Designing a minibinder against AcpP

The target is the acyl carrier protein AcpP from Mycobacteriales.

Target sequence: MTNVDSPVAERVRRLVVAMAPAPPAEPDDRLRLIEDLGFDSLRLMELTLVLEQAFGLPRYRPEQLAGVRRIGDVVTLIEGAGL

Starting binder sequence: NSYKGMSPKRKEYVELASDDFADLIVKFMKKNKLKVKSEKDLLKVAKKWVKENLGMPGGTMEFFKRTPKLIFKSVMKKLQ

Co-folded model of the target and the binder:
């Protein structure tokens, strides 16, 4: 509530948690996609496609996704797309 | 209905996420001249959207099936 970020960042967090196999009570940028939220490789691919659709982005290449491990990394990735 | 078993914070979050997905569905409906008049119609449209845009069934359909009333309500509001 007191933590104000860009509308893009907030939408990314909502979508990631909504897609999570093990959804948390609320988003937290420190949460790990696999270990905390329960994503596997297929669910991570689905998440990427949903985000591309939601933000009108071209398809991410696998090397662009390397190092994306936490919710905050997803936020940084999407914000870095020049929206 | 797993929505009713959620904590208050989780319910709010699910409602906001439902609005985000409703935006995607409404855009898809307008592009394809589709109509939704019930939760069953919504799930049919959602399945078509998933097939055409994601190519795979998965967690997105699980989310739609978990909270179809919330997404339907948001879709109908956005179509006003």
């Amino acid at each position: 509530m007191t933590n104000v970020d860009s509308p893009v960042a907030e939408r990314v967090r909502r979508l990631v948690v909504a897609m999570a196999p093990a959804p948390p009570a609320e988003p937290d940028d420190r949460l790990r996609l696999i270990e905390d939220l329960g994503f596997d490789s297929l669910r991570l691919m689905e998440l990427t496609l949903v985000l591309e659709q939601a933000f009108g982005l071209p398809r991410y290449r696998p090397e662009q996704l390397a190092g994306v491990r936490r919710i905050g990394d997803v936020v940084t990735l999407i914000e870095g797309a020049g929206l | 209905n797993s929505y009713k078993g959620m904590s208050p914070k989780r319910k709010e979050y699910v409602e906001l996420a439902s609005d985000d997905f409703a935006d995607l569905i409404v855009k898809f409906m307008k592009k394809n001249k589709l109509k939704v008049k019930s939760e069953k119609d919504l799930l049919k449209v959602a399945k078509k959207w998933v097939k055409e845009n994601l190519g795979m069934p998965g967690g997105t359909m699980e989310f739609f099936k978990r909270t179809p009333k919330l997404i339907f309500k948001s879709v109908m509001k956005k179509l006003q």

All structures and binding effects described here are computed, so however plausible they look, they remain predictions.

The first design carries K47→E, and predicted affinity is higher. Neither side chain at this position in binder helix 2 makes lasting contact with the target, so contacts do not explain the gain. This design becomes the current lead, on which new substitutions are made.

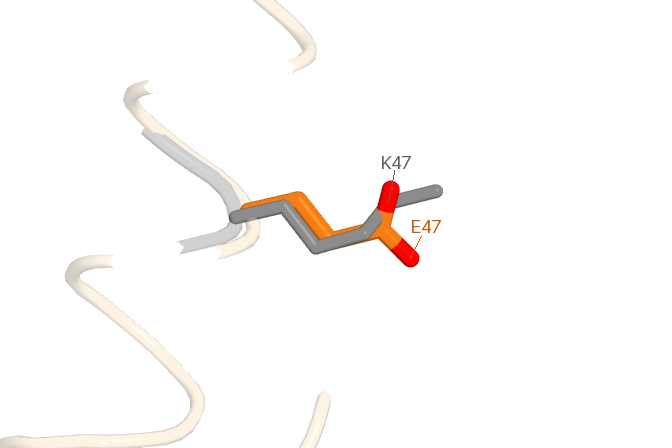
K47→E, with the old side chain gray and the new one orange; target residues, blue in close-ups, are too distant to appear. These views use one predicted model apiece and draw its polar contacts as dashes; some don't hold up in repeat predictions, and the text doesn't count them.

R10→G + Y13→L + L16→A, all in helix 1, gives a predicted loss. Binder position 10 gives up its contact with target P23, and position 13 loses target V17 and a hydrogen bond to the P24 backbone. Binder A16 still meets target R14. The smaller side chains probably cover this surface less well, though no single one can be blamed.

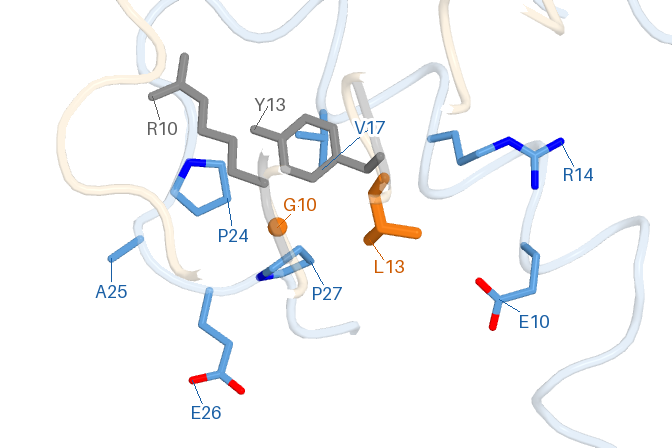
Y13→L and R10→G near target R14, V17, P24 and P27.

With W49→Y, predicted affinity is lower. The helix 2 tryptophan rests against target Q53, whereas tyrosine hydrogen-bonds to it, and binder L24 loses touch with target A54. Here the new bond may not repay the lost packing.

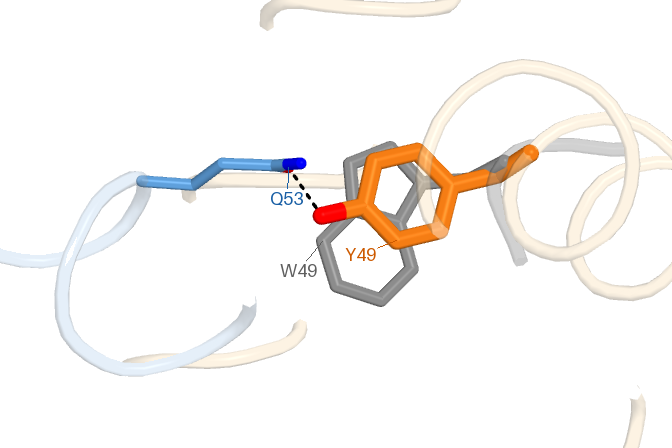
W49→Y beside target Q53.

K9→H is predicted to be damaging. In helix 1, lysine forms a salt bridge with target E26. Histidine, usually uncharged, still touches E26 but makes no bridge, which probably accounts for the loss.

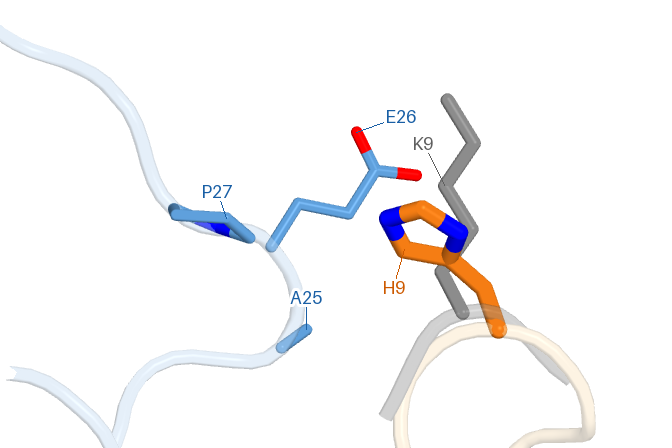
K9→H with target A25, E26 and P27.

Y13→F + L16→F + E62→V brings a large predicted loss. In the current lead, binder Y13 hydrogen-bonds to the target P24 backbone, L16 lies against target R14, and E62 pairs with target R43. The substitutions remove a hydroxyl and a charge and add bulk, but the variant cannot be placed reliably, so the cause is unresolved.

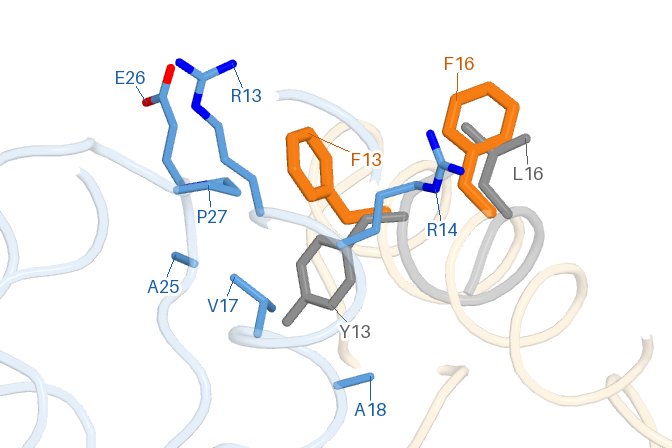
Y13→F and L16→F near target R14, V17 and P27.

L16→I alone makes predicted affinity much lower. Leucine contacts target R14, while the variant has no dependable binding arrangement. Isoleucine branches closer to the backbone, which may suit helix 1 or this contact poorly despite its equal size.

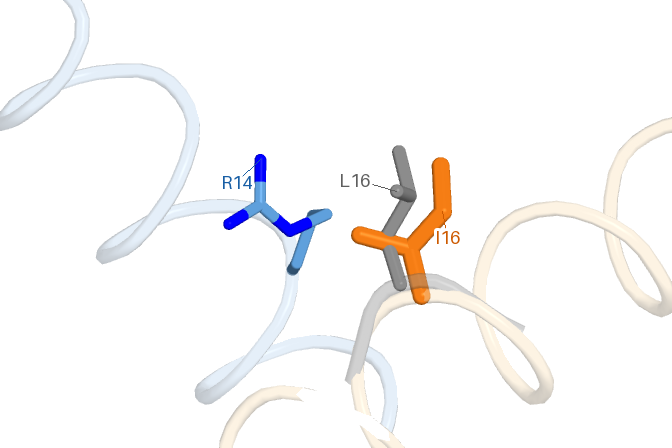
L16→I beside target R14.

D20→Q + F63→Q is predicted to be severely damaging. Binder D20 bridges to target R11 and R14, and F63, in helix 3, covers target A18. The variant's placement is uncertain, but glutamine offers neither a negative charge nor a nonpolar ring, and either absence could matter.

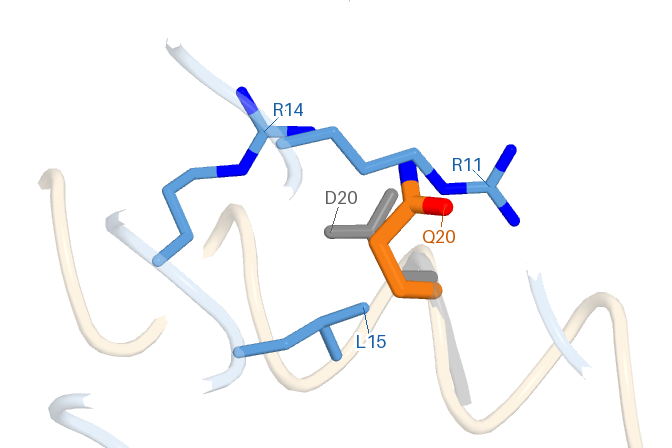
D20→Q overlaid on the earlier pose, with target R11, R14 and L15.

For F21→A + F63→Q, the result is a predicted loss. Binder F21 normally sits on a hydrophobic patch formed by target L15, M19 and V50, with F63 on target A18. Neither replacement holds a contact, and the binder sits differently, suggesting that one or both rings help position it.

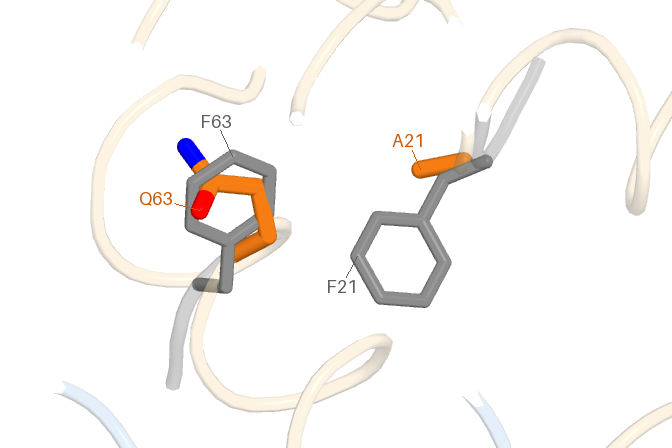
F21→A and F63→Q, with the old binder overlaid on the new pose.

T60→A is predicted to be advantageous. This helix 3 position gives up its side-chain hydrogen bond to target E46, keeps the backbone one, and now touches target M19. Elsewhere, binder D23 gains a salt bridge to target R11, while W49 loosens from target Q53. A small, nonpolar, helix-favoring residue plausibly fits better beside methionine. A60 joins E47 in the current lead.

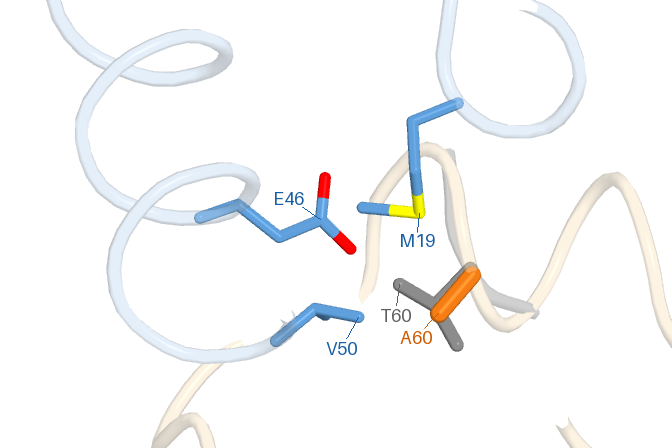
T60→A with target M19, E46 and V50.

Predicted affinity is far lower with L54→V. From helix 2, leucine reaches target L49 and V50, whereas valine meets only E46. The shorter side chain apparently cannot reach the hydrophobic surface.

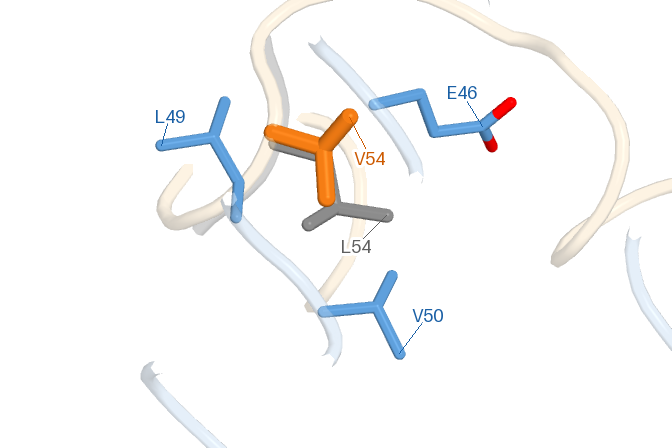
L54→V with target E46, L49 and V50.

F21→L produces a large predicted loss. Leucine retains target L15 and M19 but misses V50, and the bridge from binder D23 to target R11 disappears. Being hydrophobic seems insufficient here: spanning the patch may take the full ring.

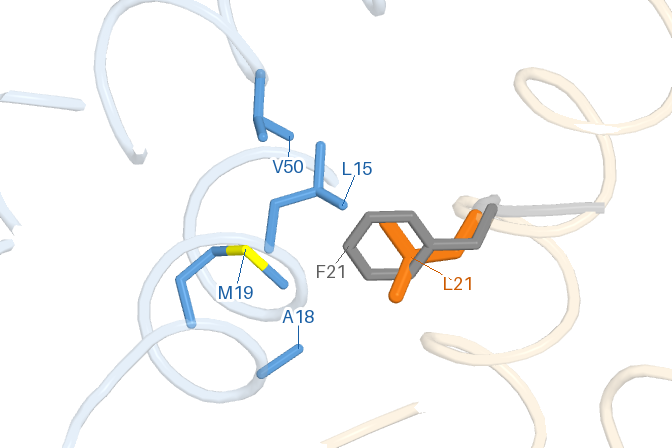
F21→L among target L15, A18, M19 and V50.

K11→Q is predicted to be tolerated, with essentially no change. Neither residue at this helix 1 position engages the target consistently, which fits the neutral result. The current lead keeps K11.

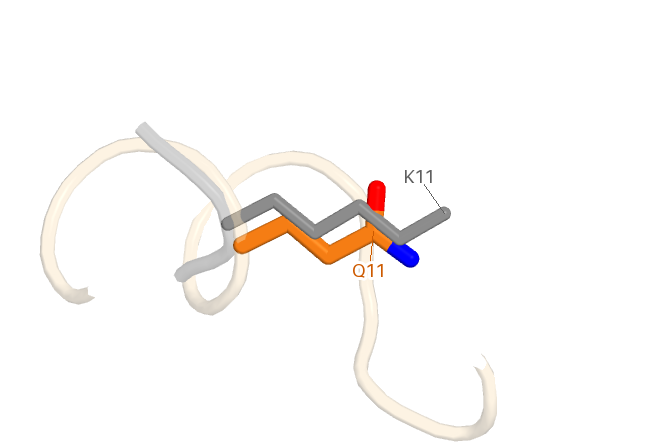
K11→Q, with no target residue near enough to draw.

D20→A + F21→D + N53→T sharply lowers predicted affinity. It removes the charge facing target R11 and R14, puts a carboxylate where the hydrophobic patch met a ring, and alters a hydrogen-bond partner of target Q53. Any of these could contribute, and no trustworthy arrangement emerges to distinguish them.

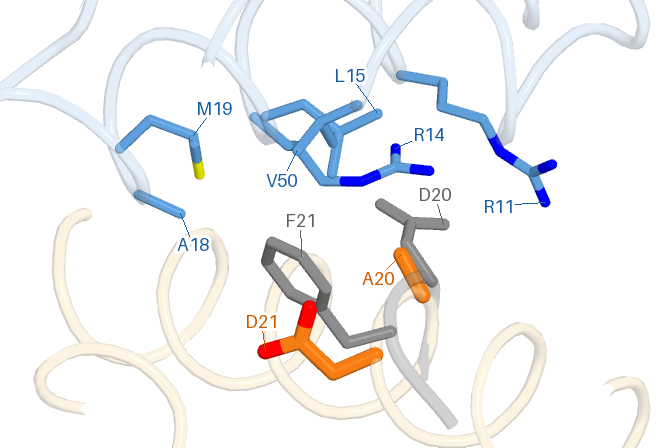
D20→A and F21→D overlaid on the earlier pose, near target R11, R14, L15, M19 and V50.

W49→Y + T67→N yields a predicted gain. Binder W49 by now only grazes target Q53, whereas tyrosine both lies against it and hydrogen-bonds to it. The bond from binder N53 to target Q53 shifts from side chain to backbone, and loop position 67 has no stable target contact before or after. Since W49→Y alone was a predicted loss earlier, the difference may come from the A60 background, from N67, or from both. The pair is carried forward.

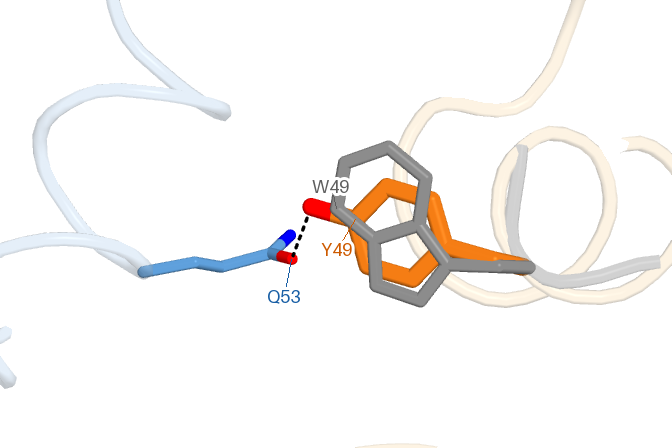
W49→Y next to target Q53.

With V14→T + K33→G + M56→E, predicted affinity is higher. None of these positions, one in helix 1 and two in loops, holds a target contact before or after, so the effect may be indirect. Binder S7 gains hydrogen bonds to target A25 and E26, and K9 switches its salt bridge from target E26 to E10. Binder D23 and L24 lose target R11 and A54, respectively. No substitution can be credited alone, and all three enter the current lead.

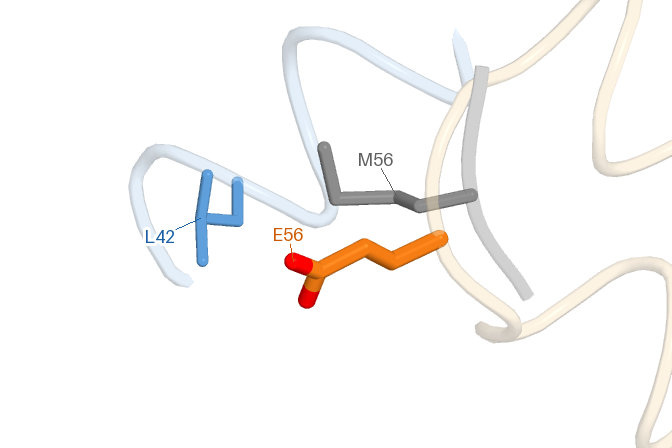
M56→E near target L42.

S7→R leads to a predicted loss. The loop serine hydrogen-bonds to target E26 and the A25 backbone, while arginine finds no regular partner. Binder K9 and Y13 also lose contacts with target E10. Although a positive charge might seem to suit E26, a short hydrogen-bonding side chain appears to fit better.

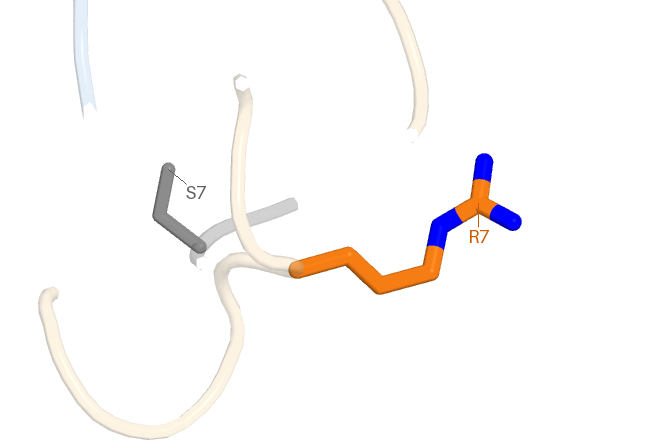
S7→R, with the old binder overlaid on the new pose.

L54→P is predicted to be highly damaging. Leucine touches target E46, L49 and V50, but proline keeps only V50, and neighboring binder N53 loses its backbone bond to target Q53. Like valine, proline probably lacks reach, and it may also distort helix 2.

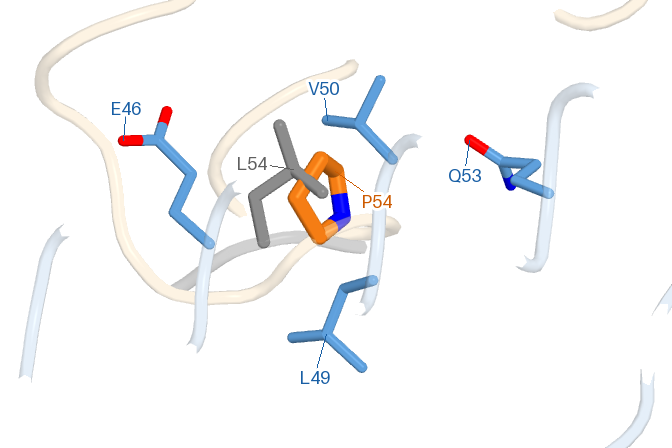
L54→P with target E46, L49, V50 and Q53.

A large predicted loss follows A17→W. The helix 1 alanine nestles against target R14, and the variant cannot be positioned with confidence. There is probably no room for so bulky a ring.

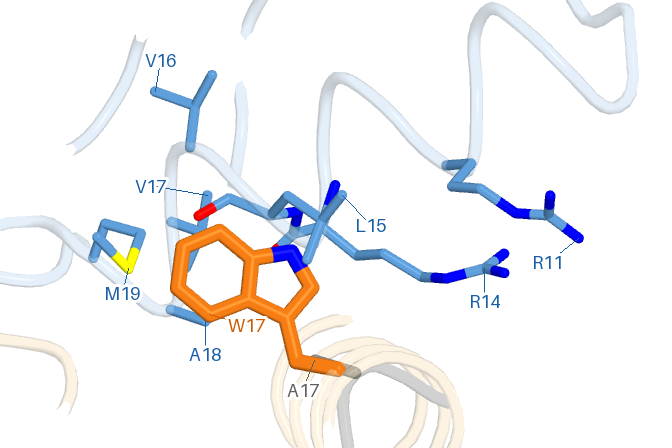
A17→W overlaid on the earlier pose, near target R14, L15 and A18.

L54→P + G59→L + E62→K leaves predicted affinity far lower. Besides shortening the side chain that reaches target L49 and V50, it adds bulk where the helix 3 backbone bonds to target E46 and reverses the charge facing target R43. The new contacts cannot be determined. L54→P alone already gives a large predicted loss, so the cost of the other two is unknown.

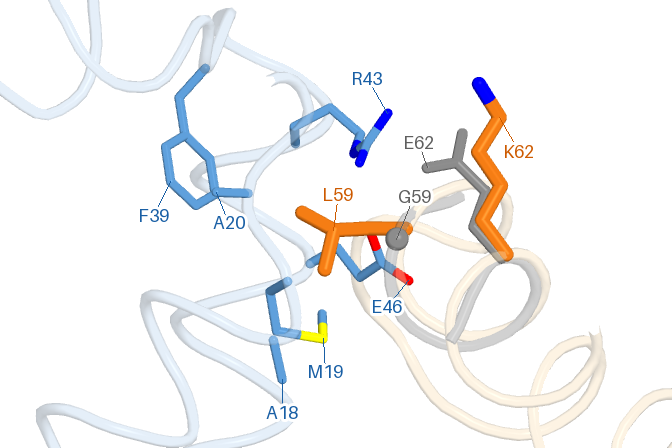
G59→L and E62→K overlaid on the earlier pose, near target M19, R43 and E46.

The best design overall carries V14→T + K33→G + K47→E + W49→Y + M56→E + T60→A + T67→N. Its predicted affinity is far higher than that of the starting binder, and its interface is modelled with confidence.

Final sequence: NSYKGMSPKRKEYTELASDDFADLIVKFMKKNGLKVKSEKDLLKVAEKYVKENLGEPGGAMEFFKRNPKLIFKSVMKKLQ

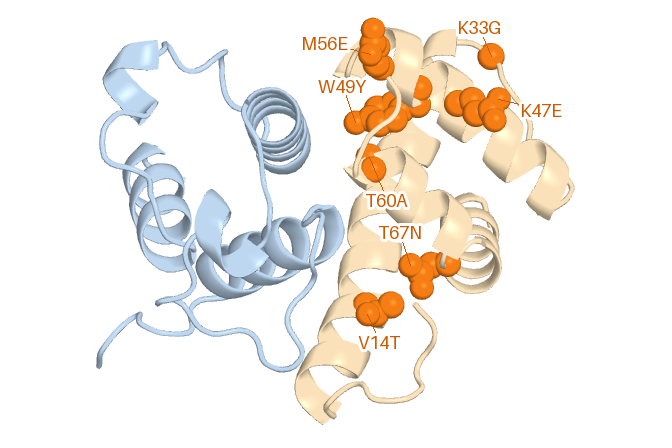
The final complex, with the target pale blue, the binder pale orange and side chains that differ from the start as orange spheres.

Against this target, the predictions favor a closely fitted hydrophobic center: an aromatic ring at binder position 21 spanning target L15, M19 and V50, leucine at 54 reaching target L49 and V50, and alanine at 60 beside target M19. Against target R14, they favor leucine at 16 and a small residue at 17.

Around that center, they favor polar partners: serine at binder position 7 for target A25 and E26, and lysine at 9 for a nearby target glutamate. The best model also pairs binder D20 with target R11 and R14, E62 with target R43, Y13 with the target surface around V17 and P27, and F63 with target A18, although these four were only changed in combinations. Binder Y49, bonded to target Q53, is favored only alongside A60 and N67.

The predictions argue against shrinking binder positions 21 and 54, enlarging 7 or 17, placing isoleucine at 16, and removing charges that complement the target.